# Fitting a nanobody to a DUF6894 protein

A phenylalanine on a helix, flanked by small hydrophobic side chains, marks the site explored here on a DUF6894 domain-containing protein from Methylobacterium. The same surface carries several aspartates and glutamates, so a binder meets both greasy and charged ground.

Target sequence: MPRYHFHIIDGRTLLDPEGVELPDAAGARDEALRLVGEILRDPVQSVAFGSRWRLEATDSAGNLLLGLDLSLPVAAPAGG

Starting nanobody: QVQLQESGGGLVQAGGSLRLSCAAAGRTSSIIANGWFRQAPGKEREFVGTMNSGGDRTYYADSVKGRFIISRDNAKNTVYLQMNSLKPEDTAVYYCAAVARSSESSRFDRYWGQGTQVTVSS

Here is the predicted structure of the unmutated complex.
Amino acid sequence: MPRYHFHIIDGRTLLDPEGVELPDAAGARDEALRLVGEILRDPVQSVAFGSRWRLEATDSAGNLLLGLDLSLPVAAPAGG
Amino acid sequence: QVQLQESGGGLVQAGGSLRLSCAAAGRTSSIIANGWFRQAPGKEREFVGTMNSGGDRTYYADSVKGRFIISRDNAKNTVYLQMNSLKPEDTAVYYCAAVARSSESSRFDRYWGQGTQVTVSS
């Protein structure tokens, strides 16, 4: 199976040097969405990456297959 | 495969200070962020604060902001929680947490310590 990597960029790059074997690019897209969802649901992960960050899914040659840009308000909702 | 151990809890009067420690062992180089949580009797565990592994990004719950300070010593694989101006409502079991890159996936694993009791008397 092909190997894919999921890098996080928040002003610095948190590389995924190991990657994972997935059946195809559609599988890599699904994994990227799953990873973003896990980060957003975890307050330690989400605040650690800040209010603006990007996830990049690549193949083993470094070709970009999917980029997801996240822009999160710091104190939403700040109505309190 | 990260192990966390809290220490430094105890009994303190209101207005006092305590420093908690969280020592990490195992795959410590894979840690991307550390956090502190607390659980008072009869309440759900609540977020206190977090710091990324680089030490340059922090975030605190509103109830502790300005009173609690997270710091780290990466040479010792240890994260600290300096708690100042303590109040009786800060009484809880304090847990440290770490999030680390999984060795078997592109996801992150969450690890918890066993907790340390902090009791603030009036």

Every structure and outcome below comes from computational prediction, and none from an experiment. Residues are numbered sequentially along each chain, without an antibody numbering scheme. Each candidate is built on the best design so far and compared with it.

## The charged contacts of CDR2 and CDR3

Q: Is a candidate with glycine 35 to serine and arginine 107 to glutamate a poorer binder than the starting design?

A: Yes, it is predicted to be poorer. In CDR3, the nanobody's third binding loop, Arg107 forms a salt bridge with target Glu38, whereas glutamate finds no stable partner. Position 35, in CDR1, only grazes target Val44 either way. The charge reversal is the likelier cause, though it is not tested alone.

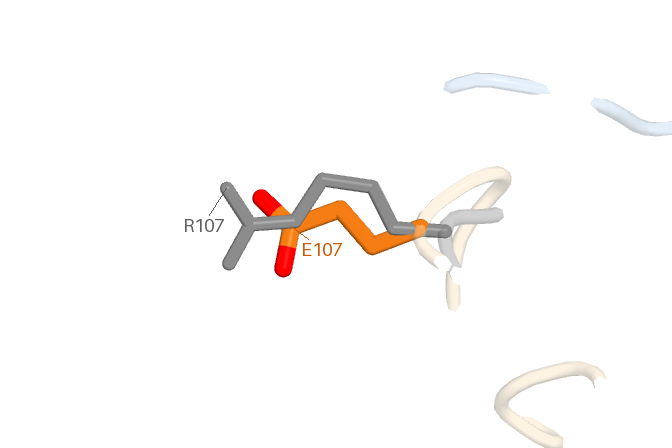
Arginine 107 to glutamate, with the old binder laid onto the new pose, the old side chain gray and the new one orange; target residues, blue in close-ups, are too distant to appear here. The close-ups each come from a single predicted structure, whose polar contacts are dashed; the text counts only contacts that most of the models share.

Q: Should arginine 57 to asparagine, together with serine 106 to leucine, keep, gain or lose binding?

A: The pair is expected to lose binding. Arg57, in CDR2, makes a salt bridge with target Asp10 and hydrogen bonds to the target backbone. Ser106, in CDR3, rests on target Phe6 and hydrogen bonds to target Glu31. The new candidate cannot be placed reliably on the target, and either replacement could be responsible.

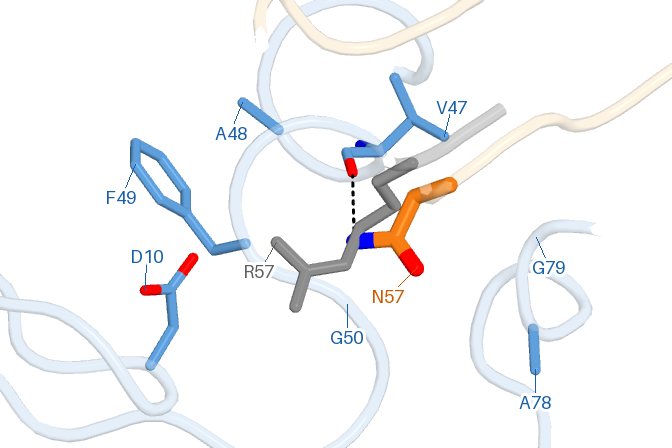
Arginine 57 to asparagine, with target residues including Asp10, Ala48 and Phe49.

Q: Is binding enhanced by changing arginine 110 to lysine?

A: No, predicted binding is essentially unaltered. Lysine preserves this CDR3 position's salt bridge with target Asp42 and adds contact with target Val44, suggesting that either positive side chain serves. Arginine stays.

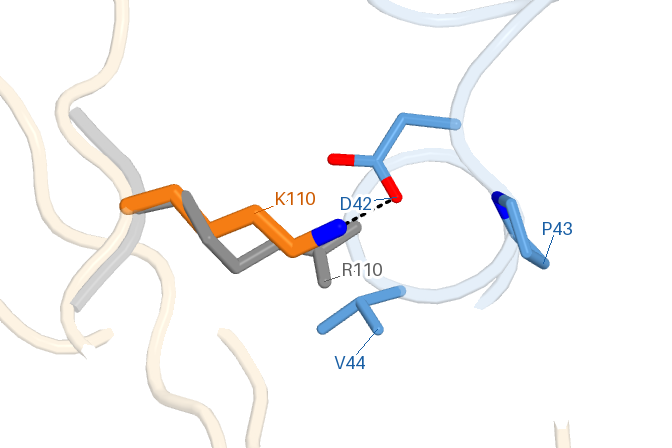
Arginine 110 to lysine, beside target Asp42, Pro43 and Val44.

## Around the target's Val44 and Val47

Q: If we changed threonine 50 to tyrosine, would binding suffer?

A: No, it is predicted to hold steady. Thr50, in CDR2, lies against target Val44 and Val47. Tyrosine keeps only Val47 and hydrogen bonds to its backbone. The nanobody shifts, gaining hydrogen bonds to target Arg12 while losing its bond to target Glu31. The trade appears even, and threonine stays.

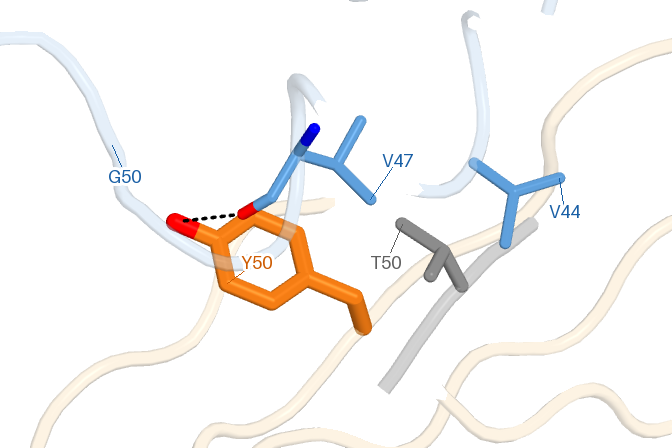
Threonine 50 to tyrosine, with target Val44, Val47 and Gly50.

Q: True or false: changing tyrosine 59 to methionine would favor binding?

A: False; modelled binding is about the same. The CDR2 tyrosine leans on target Val47, while methionine only brushes that residue and its neighbors. This packing seems to contribute little, and the replacement is not kept.

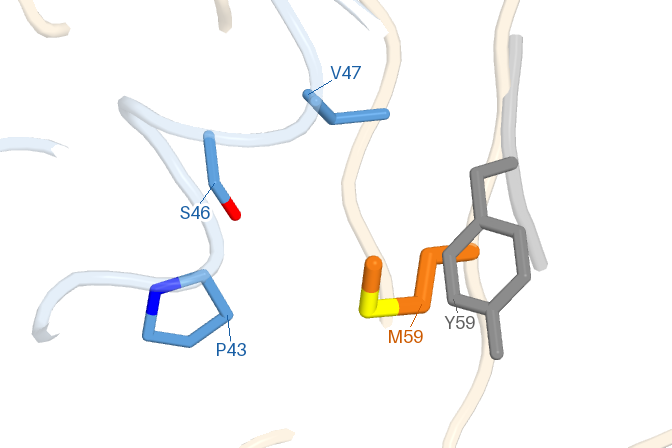
Tyrosine 59 to methionine, near target Pro43, Ser46 and Val47.

Q: Does combining asparagine 34 to serine with glutamate 104 to serine make a poorer binder?

A: No, the prediction is an equivalent binder. Position 34, in CDR1, skims target Val44 before and after, and position 104, in CDR3, gives up only a faint contact with target Val20. Binder Arg107 also loses its packing against target Glu38, at no evident net cost. The starting design remains the best so far.

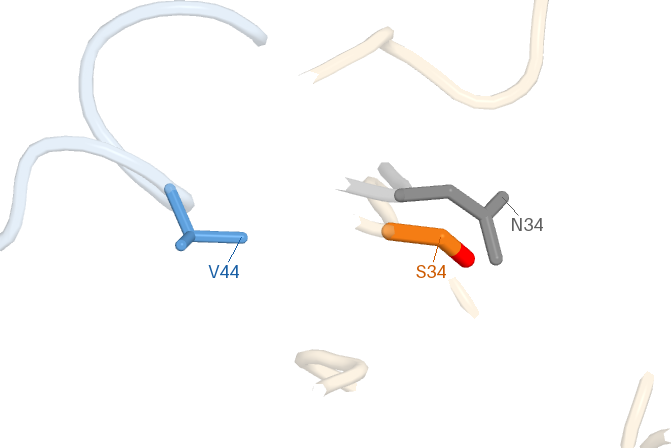
Asparagine 34 to serine, next to target Val44.

## Between the target's Asp10 and Phe49

Q: Is changing alanine 33 to tyrosine expected to keep, gain or lose binding?

A: It is expected to gain binding. Ala33, in CDR1, hardly reaches target Val44 and Ala48. Tyrosine settles against target Leu14, Ala48 and Phe49 and hydrogen bonds to target Asp10. The pose shifts, and binder Asn52 also bonds to that aspartate. A ring tipped with a hydroxyl plausibly suits a greasy patch with an acid at its edge. Tyr33 is carried forward.

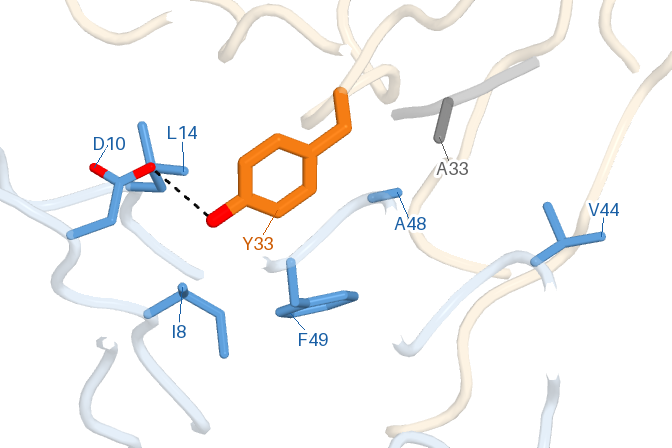
Alanine 33 to tyrosine, among target Asp10, Leu14, Ala48 and Phe49.

Q: Is binding enhanced by tyrosine 33 to histidine plus phenylalanine 108 to glutamine?

A: No, predicted binding is greatly diminished. Phe108, in CDR3, sits among target Ile8, Leu35, Ile39 and Phe49, hydrophobic company that probably suits a polar glutamine badly. Histidine also lacks the reach of the tyrosine it replaces. No dependable pose emerges, and the loss cannot be divided between the replacements.

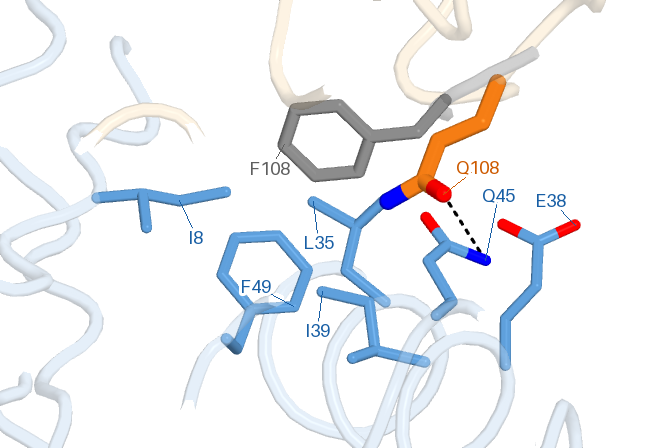
Phenylalanine 108 to glutamine, with target Ile8, Leu35, Ile39 and Phe49.

Q: Would binding suffer on changing tyrosine 33 to tryptophan?

A: Yes, it is predicted to suffer. Tryptophan lies against target Val44, Val47 and Ala48, giving up tyrosine's contacts with target Leu14 and Phe49. Both this position and binder Asn52 lose their hydrogen bonds to target Asp10. An aromatic ring alone is apparently not enough, so Tyr33 stays.

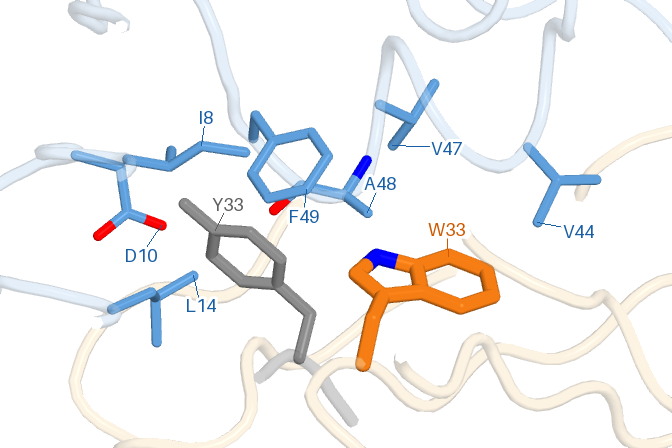
Tyrosine 33 to tryptophan, with target Asp10, Leu14, Val44, Val47, Ala48 and Phe49.

## CDR3 near the target's Glu18 and Phe6

Q: True or false: changing serine 103 to alanine would favor binding?

A: False; computed binding is essentially unaffected. Either side chain makes only glancing contact with target Glu18, so the serine hydroxyl appears dispensable. The best design so far is unchanged.

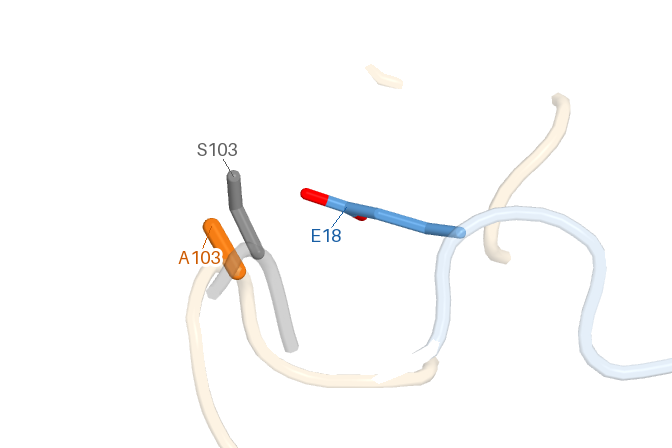
Serine 103 to alanine, near target Glu18.

Q: Is a candidate with serine 103 to arginine and serine 106 to proline a poorer binder?

A: No, it is predicted to be a better one. Pro106 gives up serine's hydrogen bond to target Glu31, but keeps the packing against target Phe6 and Glu31 and adds target Val20. Next door, binder Arg107 gains a salt bridge with target Glu31. Arg103, like the serine before it, only grazes target Glu18.

Proline may steady the loop, and arginine may complement the acidic surroundings, but neither is tested alone. Both are carried forward.

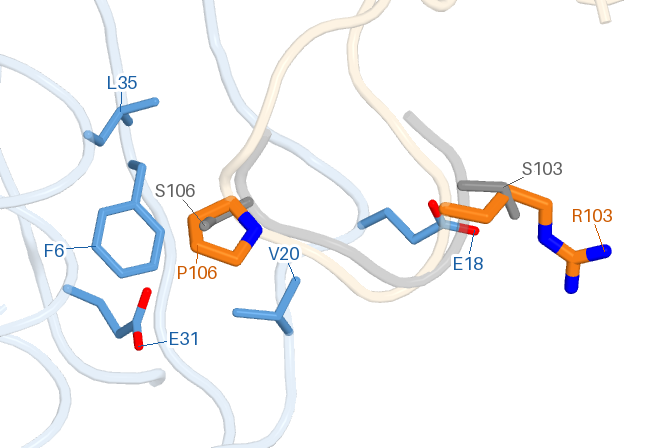
Serine 106 to proline and serine 103 to arginine, with target Phe6, Glu18, Val20 and Glu31.

## The loops around the target's Ala48

Q: Should changing tyrosine 33 to asparagine keep, gain or lose binding?

A: A large loss is expected. Asparagine retains contact with target Ala48 but drops the packing against target Leu14 and Phe49 and the hydrogen bond to target Asp10. It can form hydrogen bonds, yet it is probably too short to span this patch.

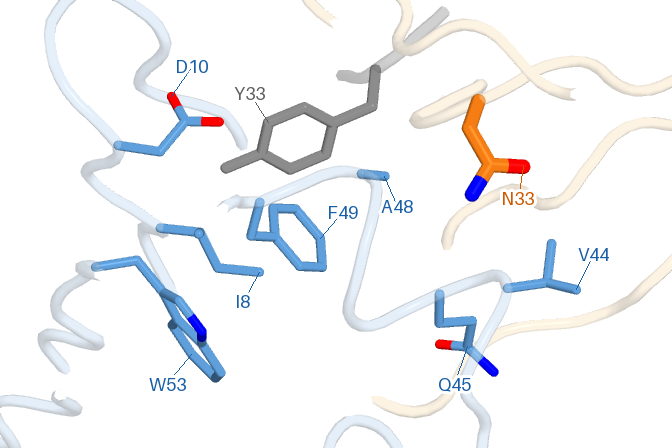
Tyrosine 33 to asparagine, with target residues including Asp10, Ala48 and Phe49.

Q: Is binding enhanced by serine 53 to threonine together with valine 99 to aspartate?

A: No, modelled binding is diminished. Val99, in CDR3, lightly touches target Gln45, Ala48 and Phe49. Aspartate hydrogen bonds to that glutamine but brings a negative charge close to target Asp42, and binder Tyr33 loses its hold on target Asp10 and Phe49. Position 53, in CDR2, loses only a faint contact with target Leu14. Charge repulsion is a reasonable suspect, though the pairing leaves it unproven.

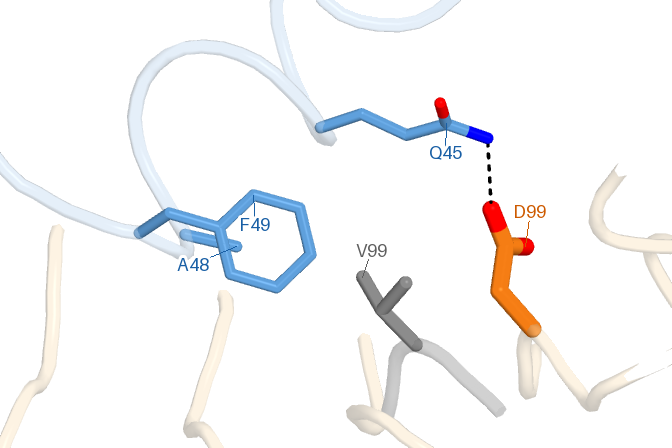
Valine 99 to aspartate, beside target Gln45, Ala48 and Phe49.

Q: If we changed arginine 57 to glutamine, would binding suffer?

A: Yes, the predicted loss is large. Arg57 pairs with target Asp10 and hydrogen bonds to the backbone of target Ala48 and Phe49. Glutamine, shorter and neutral, keeps only a slight touch on the aspartate. This replacement stands alone, so it points to arginine's charge and reach as important here.

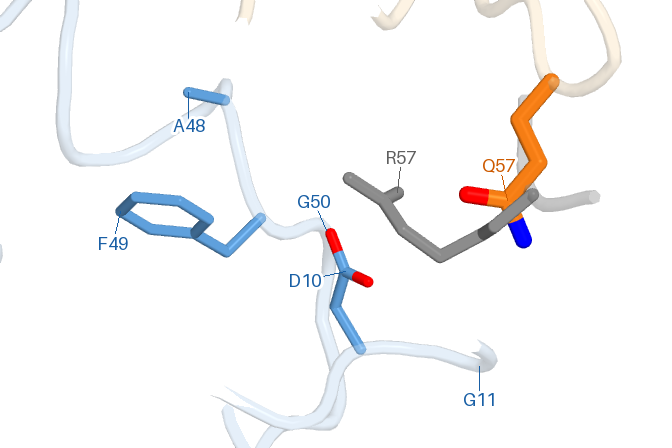
Arginine 57 to glutamine, with target Asp10, Ala48 and Phe49.

## CDR3 from the target's Glu31 to Asp42

Q: True or false: changing proline 106 to isoleucine would favor binding?

A: False; it is predicted to disfavor binding strongly. Isoleucine touches target Phe6, Val20 and Glu31, as proline does, and even adds target Leu35, so the local contacts do not explain the result. Losses elsewhere, including binder Arg27's salt bridge with target Glu18, hint that proline matters through loop shape.

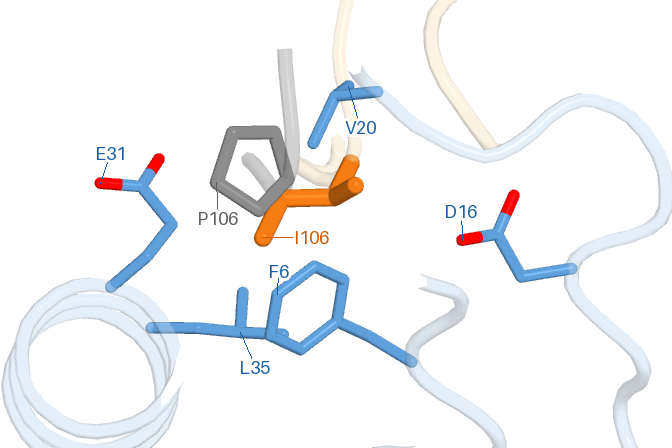
Proline 106 to isoleucine, among target Phe6, Val20, Glu31 and Leu35.

Q: Do serine 105 to arginine and arginine 110 to tryptophan make a poorer binder?

A: Yes, a poorer binder is predicted. Position 105 skims target Val20 either way. Trp110 contacts target Gln45 and Ala48 but cannot replace arginine's salt bridge with target Asp42, and binder Arg107 loses its bridge to target Glu31. Lost charge pairing would fit the earlier tolerance of lysine at 110, although Arg105 may contribute too. Neither replacement is kept.

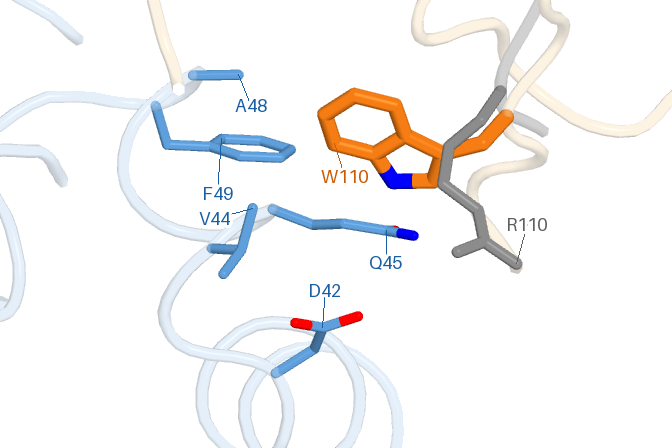
Arginine 110 to tryptophan, with target Asp42, Val44, Gln45 and Ala48.

## Where CDR1 faces the target

Q: Is changing glycine 35 to leucine expected to keep, gain or lose binding?

A: A large gain is expected. Glycine has no side chain and makes no lasting contact here, while leucine reaches target Val44 and Ala48. It probably fills an empty space against these nonpolar helix residues, which the small serine tried earlier scarcely reached. Binder Asp56 also regains a salt bridge with target Arg12. This candidate becomes the best design so far.

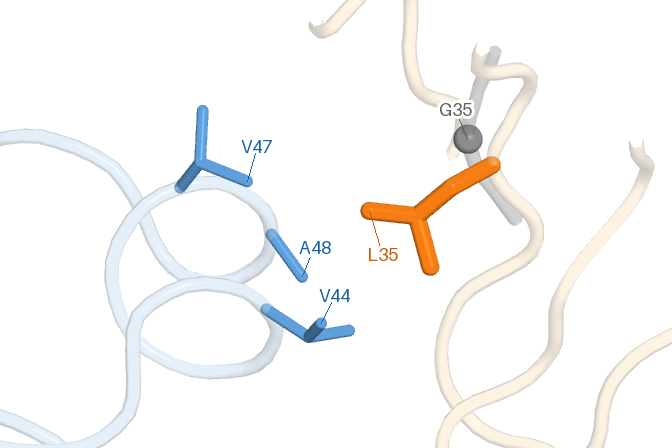
Glycine 35 to leucine, beside target Val44, Val47 and Ala48.

Q: Is binding enhanced by changing tyrosine 33 to glutamate?

A: No, predicted binding is sharply diminished. The replacement removes the ring that lies on target Leu14, Ala48 and Phe49, and could put a negative charge beside target Asp10, tyrosine's hydrogen bond partner. That explanation rests on chemistry, because the candidate has no reliable modelled position on the target.

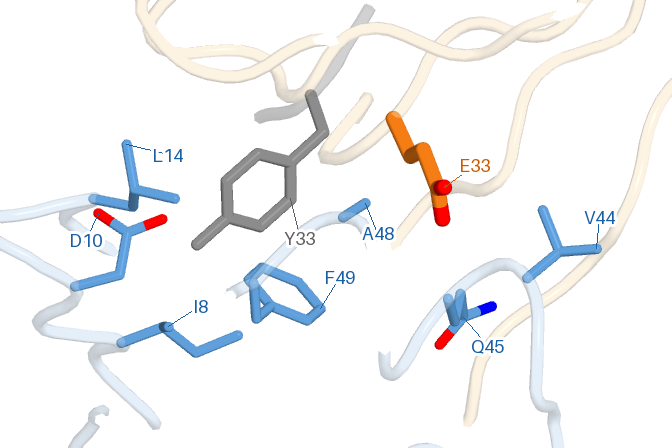
Tyrosine 33 to glutamate, with target Asp10, Leu14, Ala48 and Phe49.

## The whole interface

The best design overall carries alanine 33 to tyrosine, glycine 35 to leucine, serine 103 to arginine and serine 106 to proline. It is predicted to bind far better than the starting nanobody.

Final sequence: QVQLQESGGGLVQAGGSLRLSCAAAGRTSSIIYNLWFRQAPGKEREFVGTMNSGGDRTYYADSVKGRFIISRDNAKNTVYLQMNSLKPEDTAVYYCAAVARSRESPRFDRYWGQGTQVTVSS

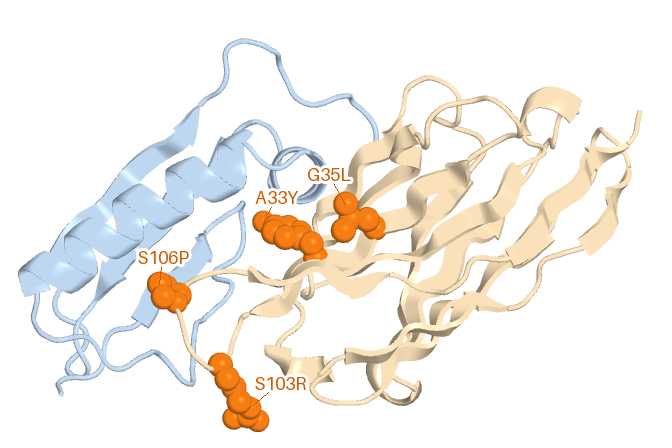
The final complex, with the target pale blue, the binder pale orange and the side chains that differ from the start as orange spheres.

The predictions favor a binder that covers the target's hydrophobic surface while giving nearby acids a partner. In CDR1, that means tyrosine at 33, which joins packing against target Phe49 to a hydrogen bond with target Asp10, and leucine at 35 against target Val44 and Ala48. In CDR2, it means arginine at 57, also engaging target Asp10.

In CDR3, the predictions favor proline at 106, which arrives together with Arg103, and accept arginine or lysine at 110 opposite target Asp42. Keeping binder Phe108 in its hydrophobic cluster and binder Arg107 beside target Glu38 also looks sensible, though that evidence comes from paired replacements. Binder positions 34, 50, 59 and 104 tolerate the alternatives tried.

The predictions argue against tryptophan, asparagine or glutamate at binder position 33, a shorter neutral residue at 57, and isoleucine at 106. More tentatively, they discourage acids at 99 and 107 and removing the positive charge at 110, all positions near the target's own negative charges.